# Nanobody mutations at the surface of MqsR

The target is the bacterial mRNA interferase MqsR.

Target sequence: MTEKRKPTYDLDAVRAWARSSRFSITGSALRSAAALGFSSPDVVTAIQTIERKHFAKSMTSYADHREWQDVYHVPSEAGLLYVKFRADLVTEFLLLSFKEKSDG

Starting nanobody (both chains are numbered sequentially): QVQLVESGGGLVQAGGSLRLSCAASGSIISDYSVGWYRQAPGKQRELVAVILGGGSTYYADSVEGRSTISSDNAKNTVYLQLSSLKPEDTAVYYCNAKKYDPGRDRRVLDYWGQGTQVTVSS

Computed backbone of the complex, before any changes:
């Protein structure tokens, strides 16, 4: 597992993707968003608020060392959000995590 | 102010099907994320399925392929269709509605129904 302090993905592209018909979210991220009371538009809106200063790290997954995942800590009225996504060949990107950051 | 009333539970043979209904009053349910949870005796309550406001759906692994969650916004009702029922699906099923609200005393509105019993006999 590898980490770096530079985003792998262009944030403008991610924000545009989130507004597109290719927007895609994992079941775990969707469940966490539901627990926060977020609708699908609420998730998309939160992604639009991400700024470069919210970047936390880019990391490879344990299961695939070639798969980079960008992590952002995003302020919101629902608290500090842990937002993680990767590239996807079919959906352009894939939202992997959307939850309250709880590890303080 | 939101009331949720579950119905459609009952006794069913293994392999059978049921449709659970969650009728809402006091607010527009399509603005909410609506989940079905279940709790068997002696176990923790677990998420079965959820439909976000906006229509995206999630299913727990234990029911994926055997369940469908849907919304009828004109009737202000969310349904959970269960098929190929197993004795392990025996539980009280609860409807839950959540909505993010930046209001002063609450950040997430969170309403629960009273539950409906599903019993699957072998």
């Amino acid at each position: 597992m590898t980490e770096k302090r530079k985003p792998t993905y262009d944030l403008d592209a991610v924000r545009a993707w989130a507004r597109s018909s290719r927007f895609s979210i994992t079941g775990s991220a969707l469940r966490s968003a539901a627990a926060l009371g977020f609708s699908s538009p609420d998730v998309v809106t939160a992604i639009q608020t991400i700024e470069r200063k919210h970047f936390a790290k880019s990391m490879t997954s344990y299961a695939d060392h070639r798969e980079w995942q960008d992590v952002y800590h995003v302020p919101s009225e629902a608290g500090l959000l842990y937002v993680k996504f990767r590239a996807d060949l079919v959906t352009e990107f894939l939202l992997l995590s959307f939850k309250e950051k709880s590890d303080g | 102010q939101v009331q949720l009333v579950e119905s459609g539970g009952g006794l069913v043979q293994a392999g059978g099907s049921l449709r659970l209904s969650c009728a809402a009053s006091g607010s527009i349910i399509s603005d909410y994320s609506v989940g079905w949870y279940r709790q068997a005796p002696g176990k923790q309550r677990e998420l079965v399925a959820v439909i976000l406001g906006g229509g995206s759906t999630y299913y727990a692994d234990s029911v994926e392929g055997r369940s469908t969650i849907s919304s009828d916004n004109a009737k202000n009702t969310v349904y959970l269709q269960l098929s190929s029922l197993k004795p392990e699906d025996t539980a009280v099923y609860y409807c839950n509605a959540k909505k993010y609200d930046p209001g002063r005393d609450r950040r997430v509105l969170d309403y629960w129904g009273q539950g409906t019993q599903v019993t699957v006999s072998s």

All structures and binding outcomes here are computed, and none has been tested in the laboratory.

## CDR2 and CDR3 along the target's helices and loops

Design 1 introduces T57Y/K98Y and comes out behind the starting sequence in the prediction. Originally, Thr57 in CDR2 grazes target Leu30, while Lys98 in CDR3 rests against target Ala35. The variant cannot be placed reliably. Two rigid aromatic rings may be hard to accommodate, but either mutation could be responsible, and the start remains the parent sequence.

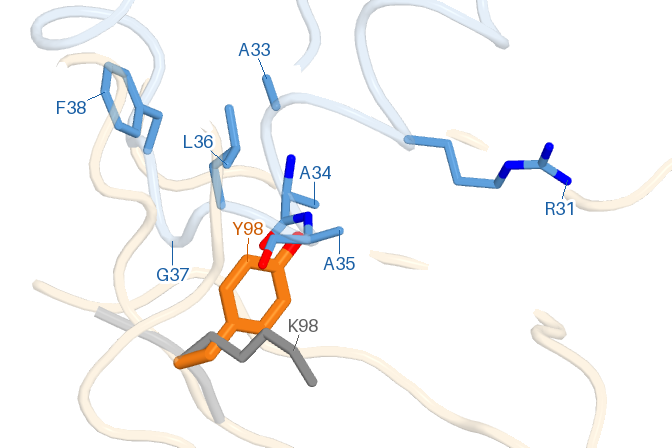
K98Y laid onto the earlier pose near target Ala34, Ala35 and Leu36, with the old side chain gray, the new one orange and target residues blue. Each close-up shows one of several predicted models, with close polar atoms joined by dashes; the text counts only contacts that most of the models share.

With Y58W/D105P, design 2 comes out far ahead in the prediction. Trp58 in CDR2 covers the same helical patch as the tyrosine, target Gly27, Leu30 and Arg31, with a broader ring. In CDR3, Asp105 has no lasting contact, whereas Pro105 brushes target Glu77. Neighboring Arg106 gains a backbone hydrogen bond with Glu77 and a salt bridge with target Glu100, and binder Val50 shifts from target Ala34 to Leu30. Proline may stiffen the loop and remove a repulsive charge, although the two mutations' contributions cannot be separated. This becomes the parent sequence.

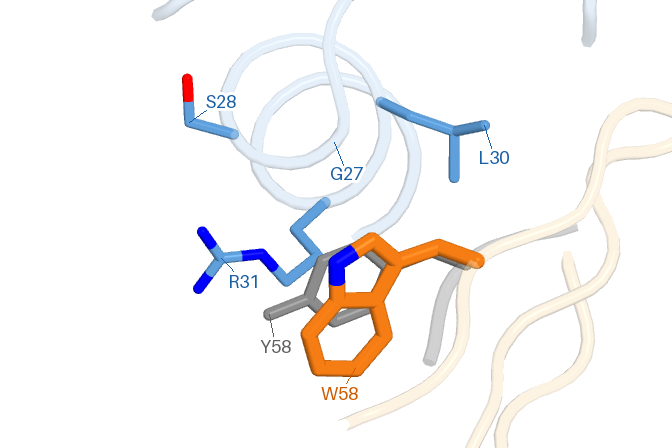
Y58W beside target Gly27, Leu30 and Arg31.

In design 3, G55Y/T57W, the modelled interface deteriorates sharply. The parent's Gly55 and Thr57 only skim target Ser40 and Leu30, respectively, and with both enlarged no dependable complex emerges. A residue with little contact is not necessarily free to grow, perhaps because it helps to shape the CDR2 turn.

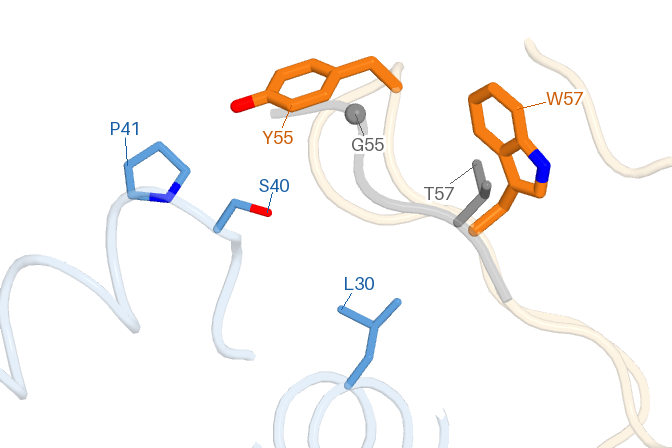
G55Y/T57W near target Leu30, Ser40 and Pro41.

Design 4, G54S/Y100I, also falls far behind in the prediction. Gly54 of the parent lies lightly against target Ser40 and Pro41. Tyr100 in CDR3 makes a backbone hydrogen bond with target Gly37 and leans on Glu77. The variant's position is uncertain, so lost flexibility at 54 and the lost ring at 100 both remain possible causes.

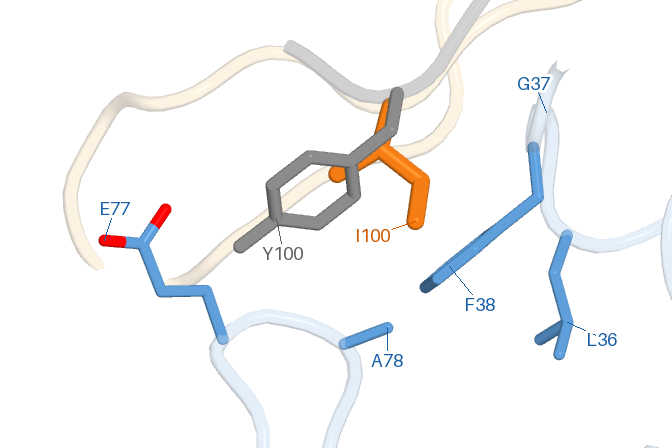
Y100I laid onto the earlier pose near target Gly37, Phe38 and Glu77.

## CDR1 and CDR2 around target Ala34 and Ser40

The single mutation S56T puts design 5 behind the parent sequence in the prediction. Ser56 hydrogen-bonds to target Ser40, whereas Thr56 lies against target Leu30 and loses that bond. Threonine retains a hydroxyl, but its branched side chain probably orients it differently, and the nonpolar contact appears not to compensate.

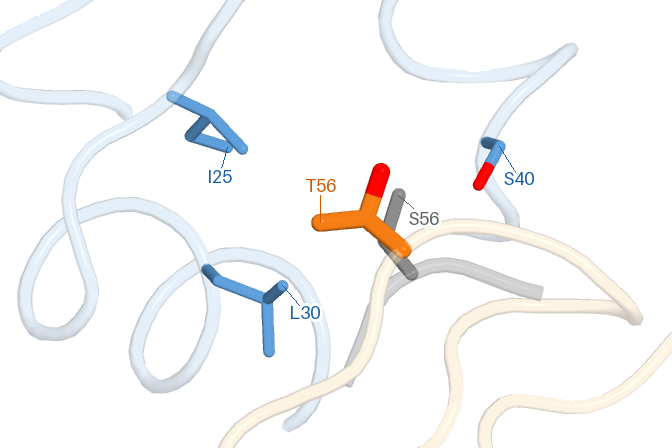
S56T among target Ile25, Leu30 and Ser40.

Design 6 carries S33T in CDR1, and the modelled interface deteriorates. Serine and threonine both touch target Ala34 and hydrogen-bond to the backbone of target Phe38, so the contacts do not explain the difference. The extra methyl group may simply fit less comfortably.

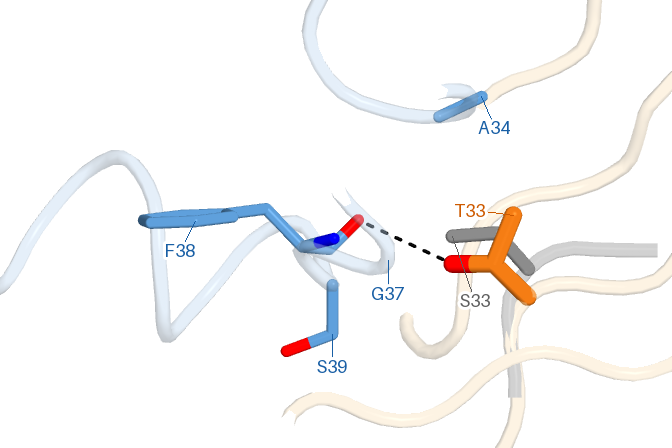
S33T beside target Ala34 and Phe38.

S33D, in design 7, comes out far behind in the prediction. Where Ser33 meets target Ala34 and the Phe38 backbone, aspartate yields no trustworthy arrangement of the chains. A carboxylate is costly to bury and cannot donate a hydrogen bond as a hydroxyl does, which plausibly makes it unsuitable here.

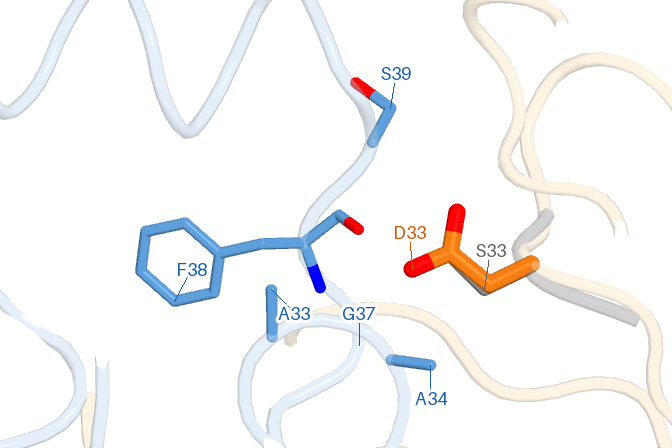
S33D laid onto the earlier pose near target Ala34, Gly37 and Phe38.

Design 8 combines L52K/G55N, and the modelled interface deteriorates severely. The parent's Leu52 nestles among target Leu30, Ala34 and Ser39, while Gly55 is peripheral. The variant finds no convincing binding position. A charge in leucine's largely nonpolar site is the likelier problem, though Asn55 is not tested alone.

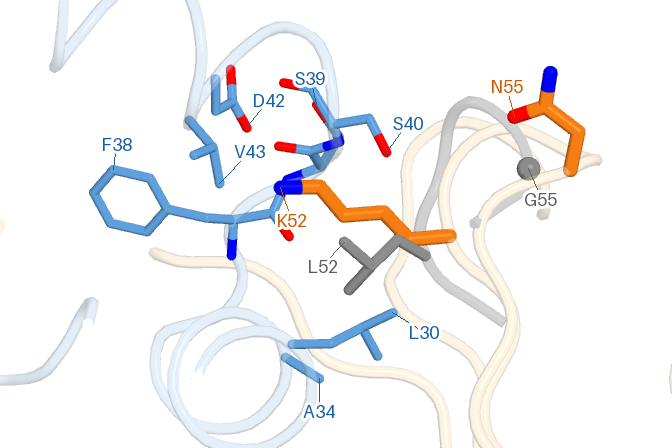
L52K/G55N laid onto the earlier pose near target Leu30, Ala34, Ser39 and Ser40.

With G53S, design 9 lands far behind in the prediction. The backbone of Gly53 forms hydrogen bonds with target Ser40, including one to its main chain, and the serine variant cannot be docked with confidence. Such a close approach may require glycine's small size or its unusual backbone angles.

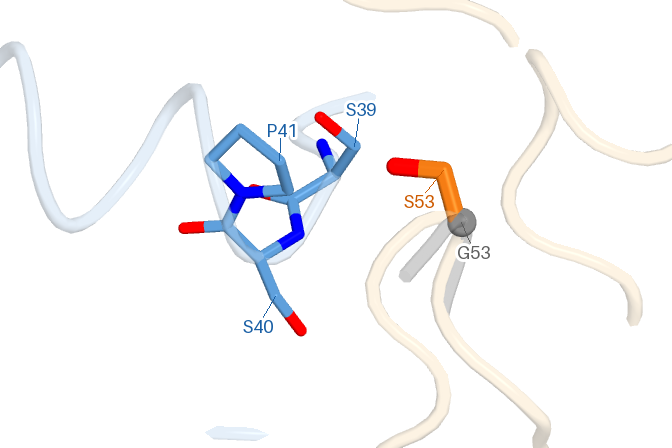
G53S laid onto the earlier pose near target Ser39, Ser40 and Pro41.

## The CDR2 turn and the CDR3 arginine

Design 10, G54T/R106Y, comes out far behind in the prediction. It adds a branched side chain in the turn beside target Ser40 and Pro41, and removes the arginine that pairs with target Glu100 and bonds to the Glu77 backbone. No reliable complex results. Tyrosine cannot supply a salt bridge, but the glycine replacement may contribute too.

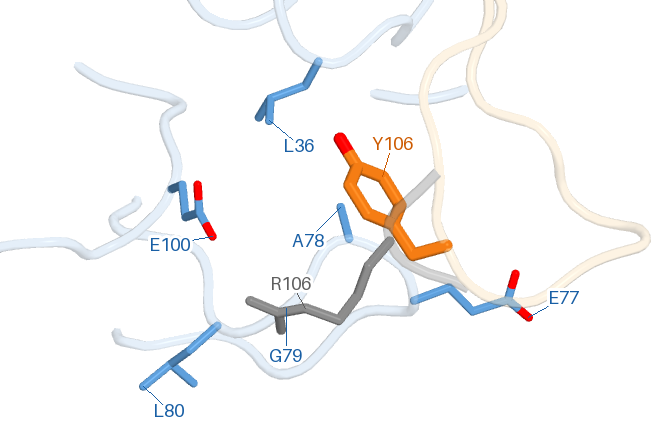
R106Y near target Glu77, Ala78 and Glu100.

In design 11, S56H, the modelled interface improves. Histidine keeps the serine's hydrogen bond to target Ser40 and also reaches target Phe23 and Ile25. Elsewhere, binder Lys99 gains a salt bridge with target Asp42. The imidazole ring seems to suit this site because it offers both a polar nitrogen and a flat face for packing, whereas threonine trades one kind of contact for the other. His56 joins the parent sequence.

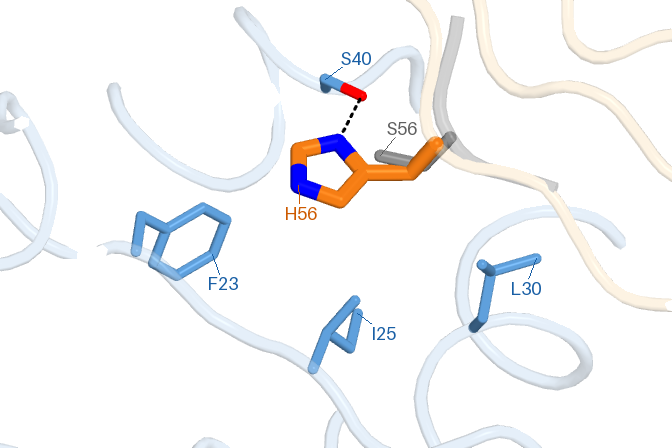
S56H among target Phe23, Ile25 and Ser40.

Design 12 adds G55S and comes out ahead in the prediction. Gly55 grazes target Ser40, but Ser55 has no persistent contact, so the benefit is probably indirect, through the shape of the turn. The backbone-to-backbone hydrogen bond with Ser40 passes from binder Gly53 to Leu52, which now also rests against that residue. Binder Ser33 switches its hydrogen bond from the target's Phe38 backbone to that of Ala34, and framework Leu47 leaves target Arg31. Ser55 is carried forward in the parent sequence.

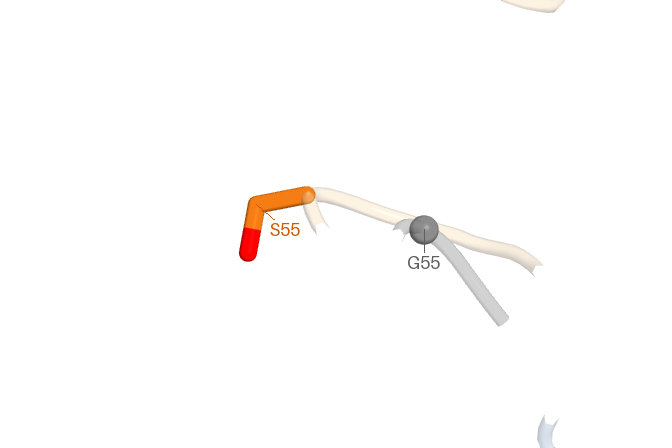
G55S with the old binder laid onto the new pose and no target residue close enough to draw.

## CDR1 and CDR2 beside target Ser39

Design 13 applies S33T to this new parent, and the modelled interface deteriorates sharply. Ser33 now both touches target Ala34 and bonds to its backbone, while the threonine variant has no well-defined placement. The penalty exceeds that in design 6, suggesting that the rearranged interface leaves less room for a methyl group. The cost of a mutation depends on its background.

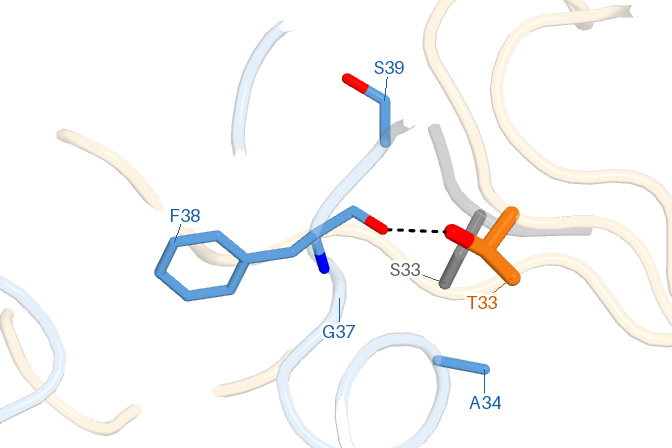
S33T near target Ala34, Gly37 and Phe38.

S30D leaves design 14 far behind in the prediction. Ser30 in CDR1 makes only a glancing contact with target Ser39, yet aspartate leaves the complex unresolved. So small a contact does not explain the loss. One possibility is that a second negative charge beside binder Asp31 is unwelcome in the vicinity of target Asp42.

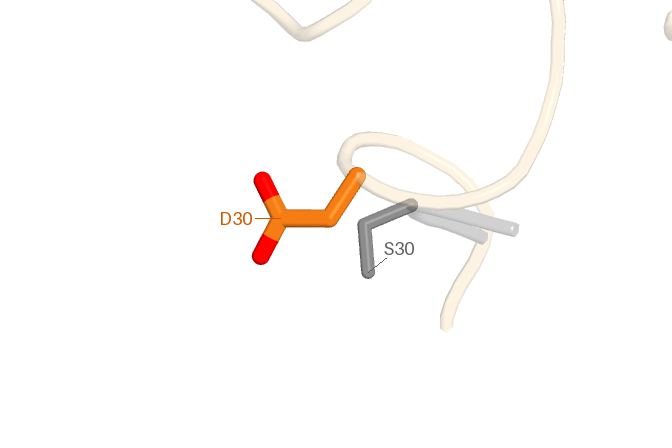
S30D, with no target residue close enough to draw.

For design 15, L52N/H56G, the modelled interface deteriorates greatly. The parent's Leu52 contacts target Leu30, Ala34, Ser39 and Ser40. His56 lies against target Phe23 and Ile25, with hydrogen bonds to Ser40 and the Phe23 backbone. Making the first residue polar and deleting the second side chain gives no credible complex, probably because much of the CDR2 packing disappears at once.

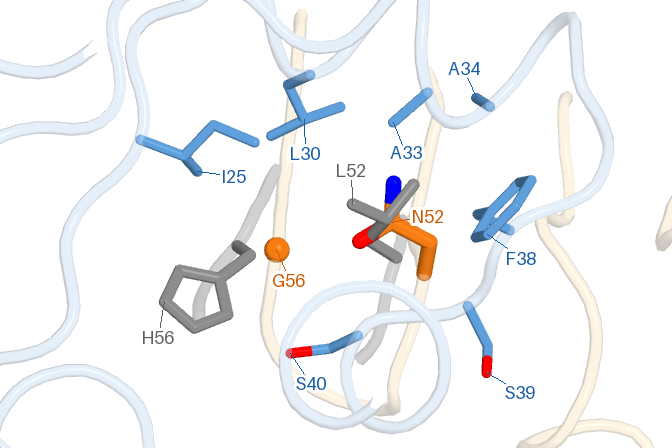
L52N/H56G laid onto the earlier pose near target Ile25, Leu30, Ala34 and Ser40.

## CDR3 and the target loop from Glu77 to Gly79

Design 16, G53Y/R106Y, finishes far behind the parent sequence in the prediction. Gly53 now only skims target Ser40, while Arg106 bonds to the target's Ala78 backbone and lies along Glu100 in a salt bridge. The variant cannot be positioned reliably. Since even serine at 53 is poorly tolerated in design 9, this result does not establish what losing the arginine costs.

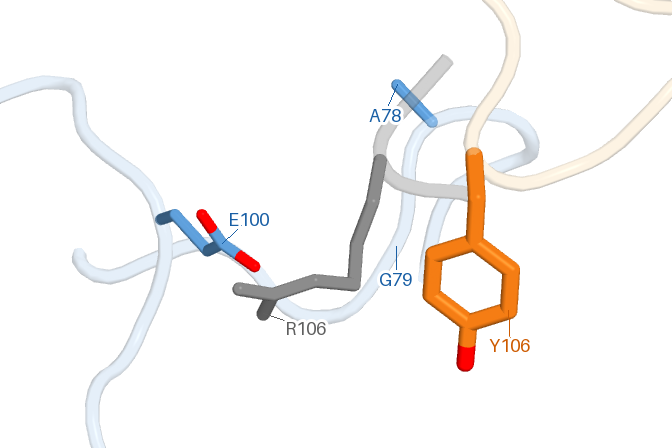
R106Y laid onto the earlier pose near target Ala78, Gly79 and Glu100.

With D31T/P105R, design 17 comes out behind in the prediction. Thr31 in CDR1 brushes target Ser39 and Asp42, as the aspartate does. Arg105 keeps proline's contact with target Gly79 and adds a hydrogen bond to the target's Ser76 backbone, while binder Ser30 gains one to Ser39. However, three backbone pairings disappear: binder Leu52, Gly103 and Arg106 lose target Ser40, Glu77 and Ala78, respectively. Proline may be holding CDR3 in register, though the mutation at 31 could share responsibility.

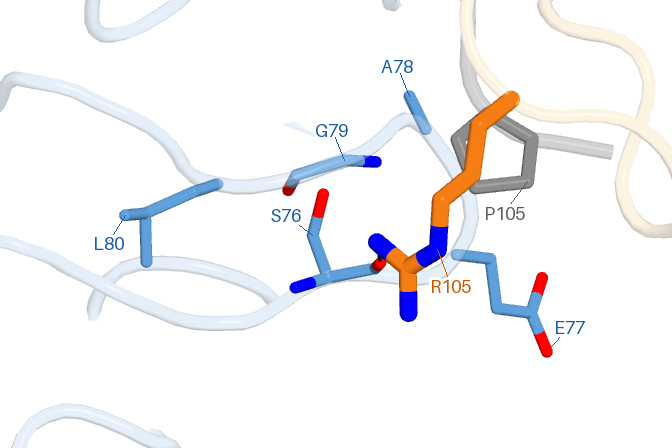
P105R beside target Ser76, Glu77 and Gly79.

Design 18, D31K/V108I, comes out about level in the prediction. Lys31 remains at the fringe of target Ser39 and Asp42, and Ile108 in CDR3 meets target Leu36 just as valine does. Binder Arg106 loses its backbone bond with target Ala78. The charge reversal creates no salt bridge and the longer side chain finds no new partner, so the parent sequence is retained.

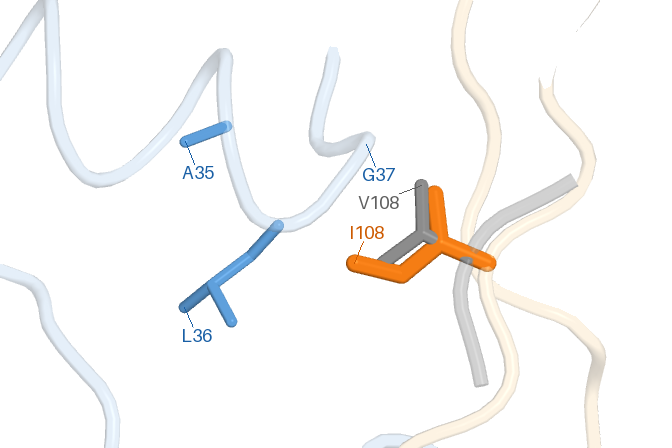
V108I beside target Ala35, Leu36 and Gly37.

In design 19, Y100V, the modelled interface deteriorates. Valine preserves the backbone bond with target Gly37 and the contacts with Phe38 and Ala78, but touches Glu77 in place of Asp42. Further along CDR3, Gly103 loses its bond with target Glu77, Pro105 leaves target Gly79, and Arg106 moves its backbone bond from Ala78 to Glu77. The tyrosine ring therefore seems to support the arrangement of the whole loop.

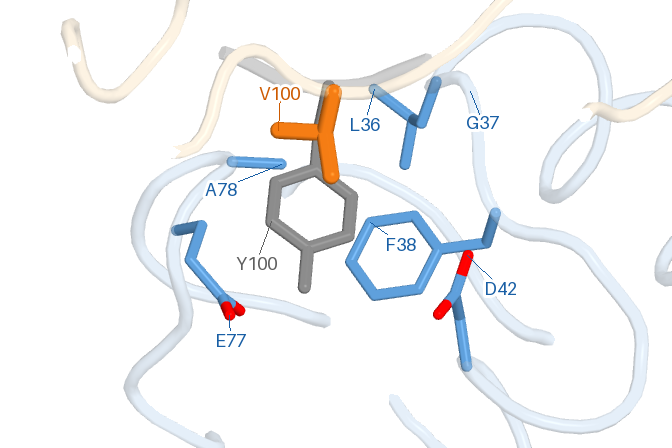
Y100V among target Gly37, Phe38, Asp42 and Ala78.

## What the predictions favor on MqsR

The best sequence overall is design 12, which carries G55S/S56H/Y58W/D105P. It comes out far ahead of the start in the prediction, with a confidently modelled interface.

Final sequence: QVQLVESGGGLVQAGGSLRLSCAASGSIISDYSVGWYRQAPGKQRELVAVILGGSHTWYADSVEGRSTISSDNAKNTVYLQLSSLKPEDTAVYYCNAKKYDPGRPRRVLDYWGQGTQVTVSS

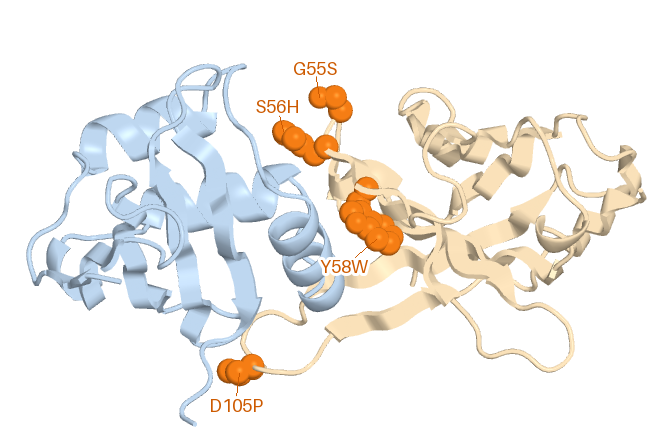
The whole final complex, with the target pale blue, the binder pale orange and the side chains that differ from the start as orange spheres.

In CDR2, the predictions favor nonpolar side chains against the target helix bearing Leu30 and Ala34: Val50, Leu52 and a broad aromatic at 58, where tryptophan covers target Gly27 and Arg31. Position 56 is best served by histidine, which combines packing against target Phe23 and Ile25 with a hydrogen bond to Ser40. The turn does best with glycines at 53 and 54 and serine at 55. In CDR1, position 33 calls for serine's small, unbranched hydroxyl side chain beside target Ala34.

In CDR3, the favored pattern is tyrosine at 100 against target Phe38, and proline at 105 within a stretch whose backbone bonds to target Glu77 and Ala78. Binder Lys99 and Arg106 provide positive charges for target Asp42 and Glu100, while Lys98 and Val108 cover target Ala35 and Leu36. The evidence for Gly54, Trp58, Pro105 and Arg106 comes from paired mutations and is less direct.

The predictions argue against aspartate at binder positions 30 or 33, threonine at 33 or 56, a side chain at 53, and valine at 100. More tentatively, they also discourage polar replacements for Leu52 and bulky aromatics at 55, 57 or 98.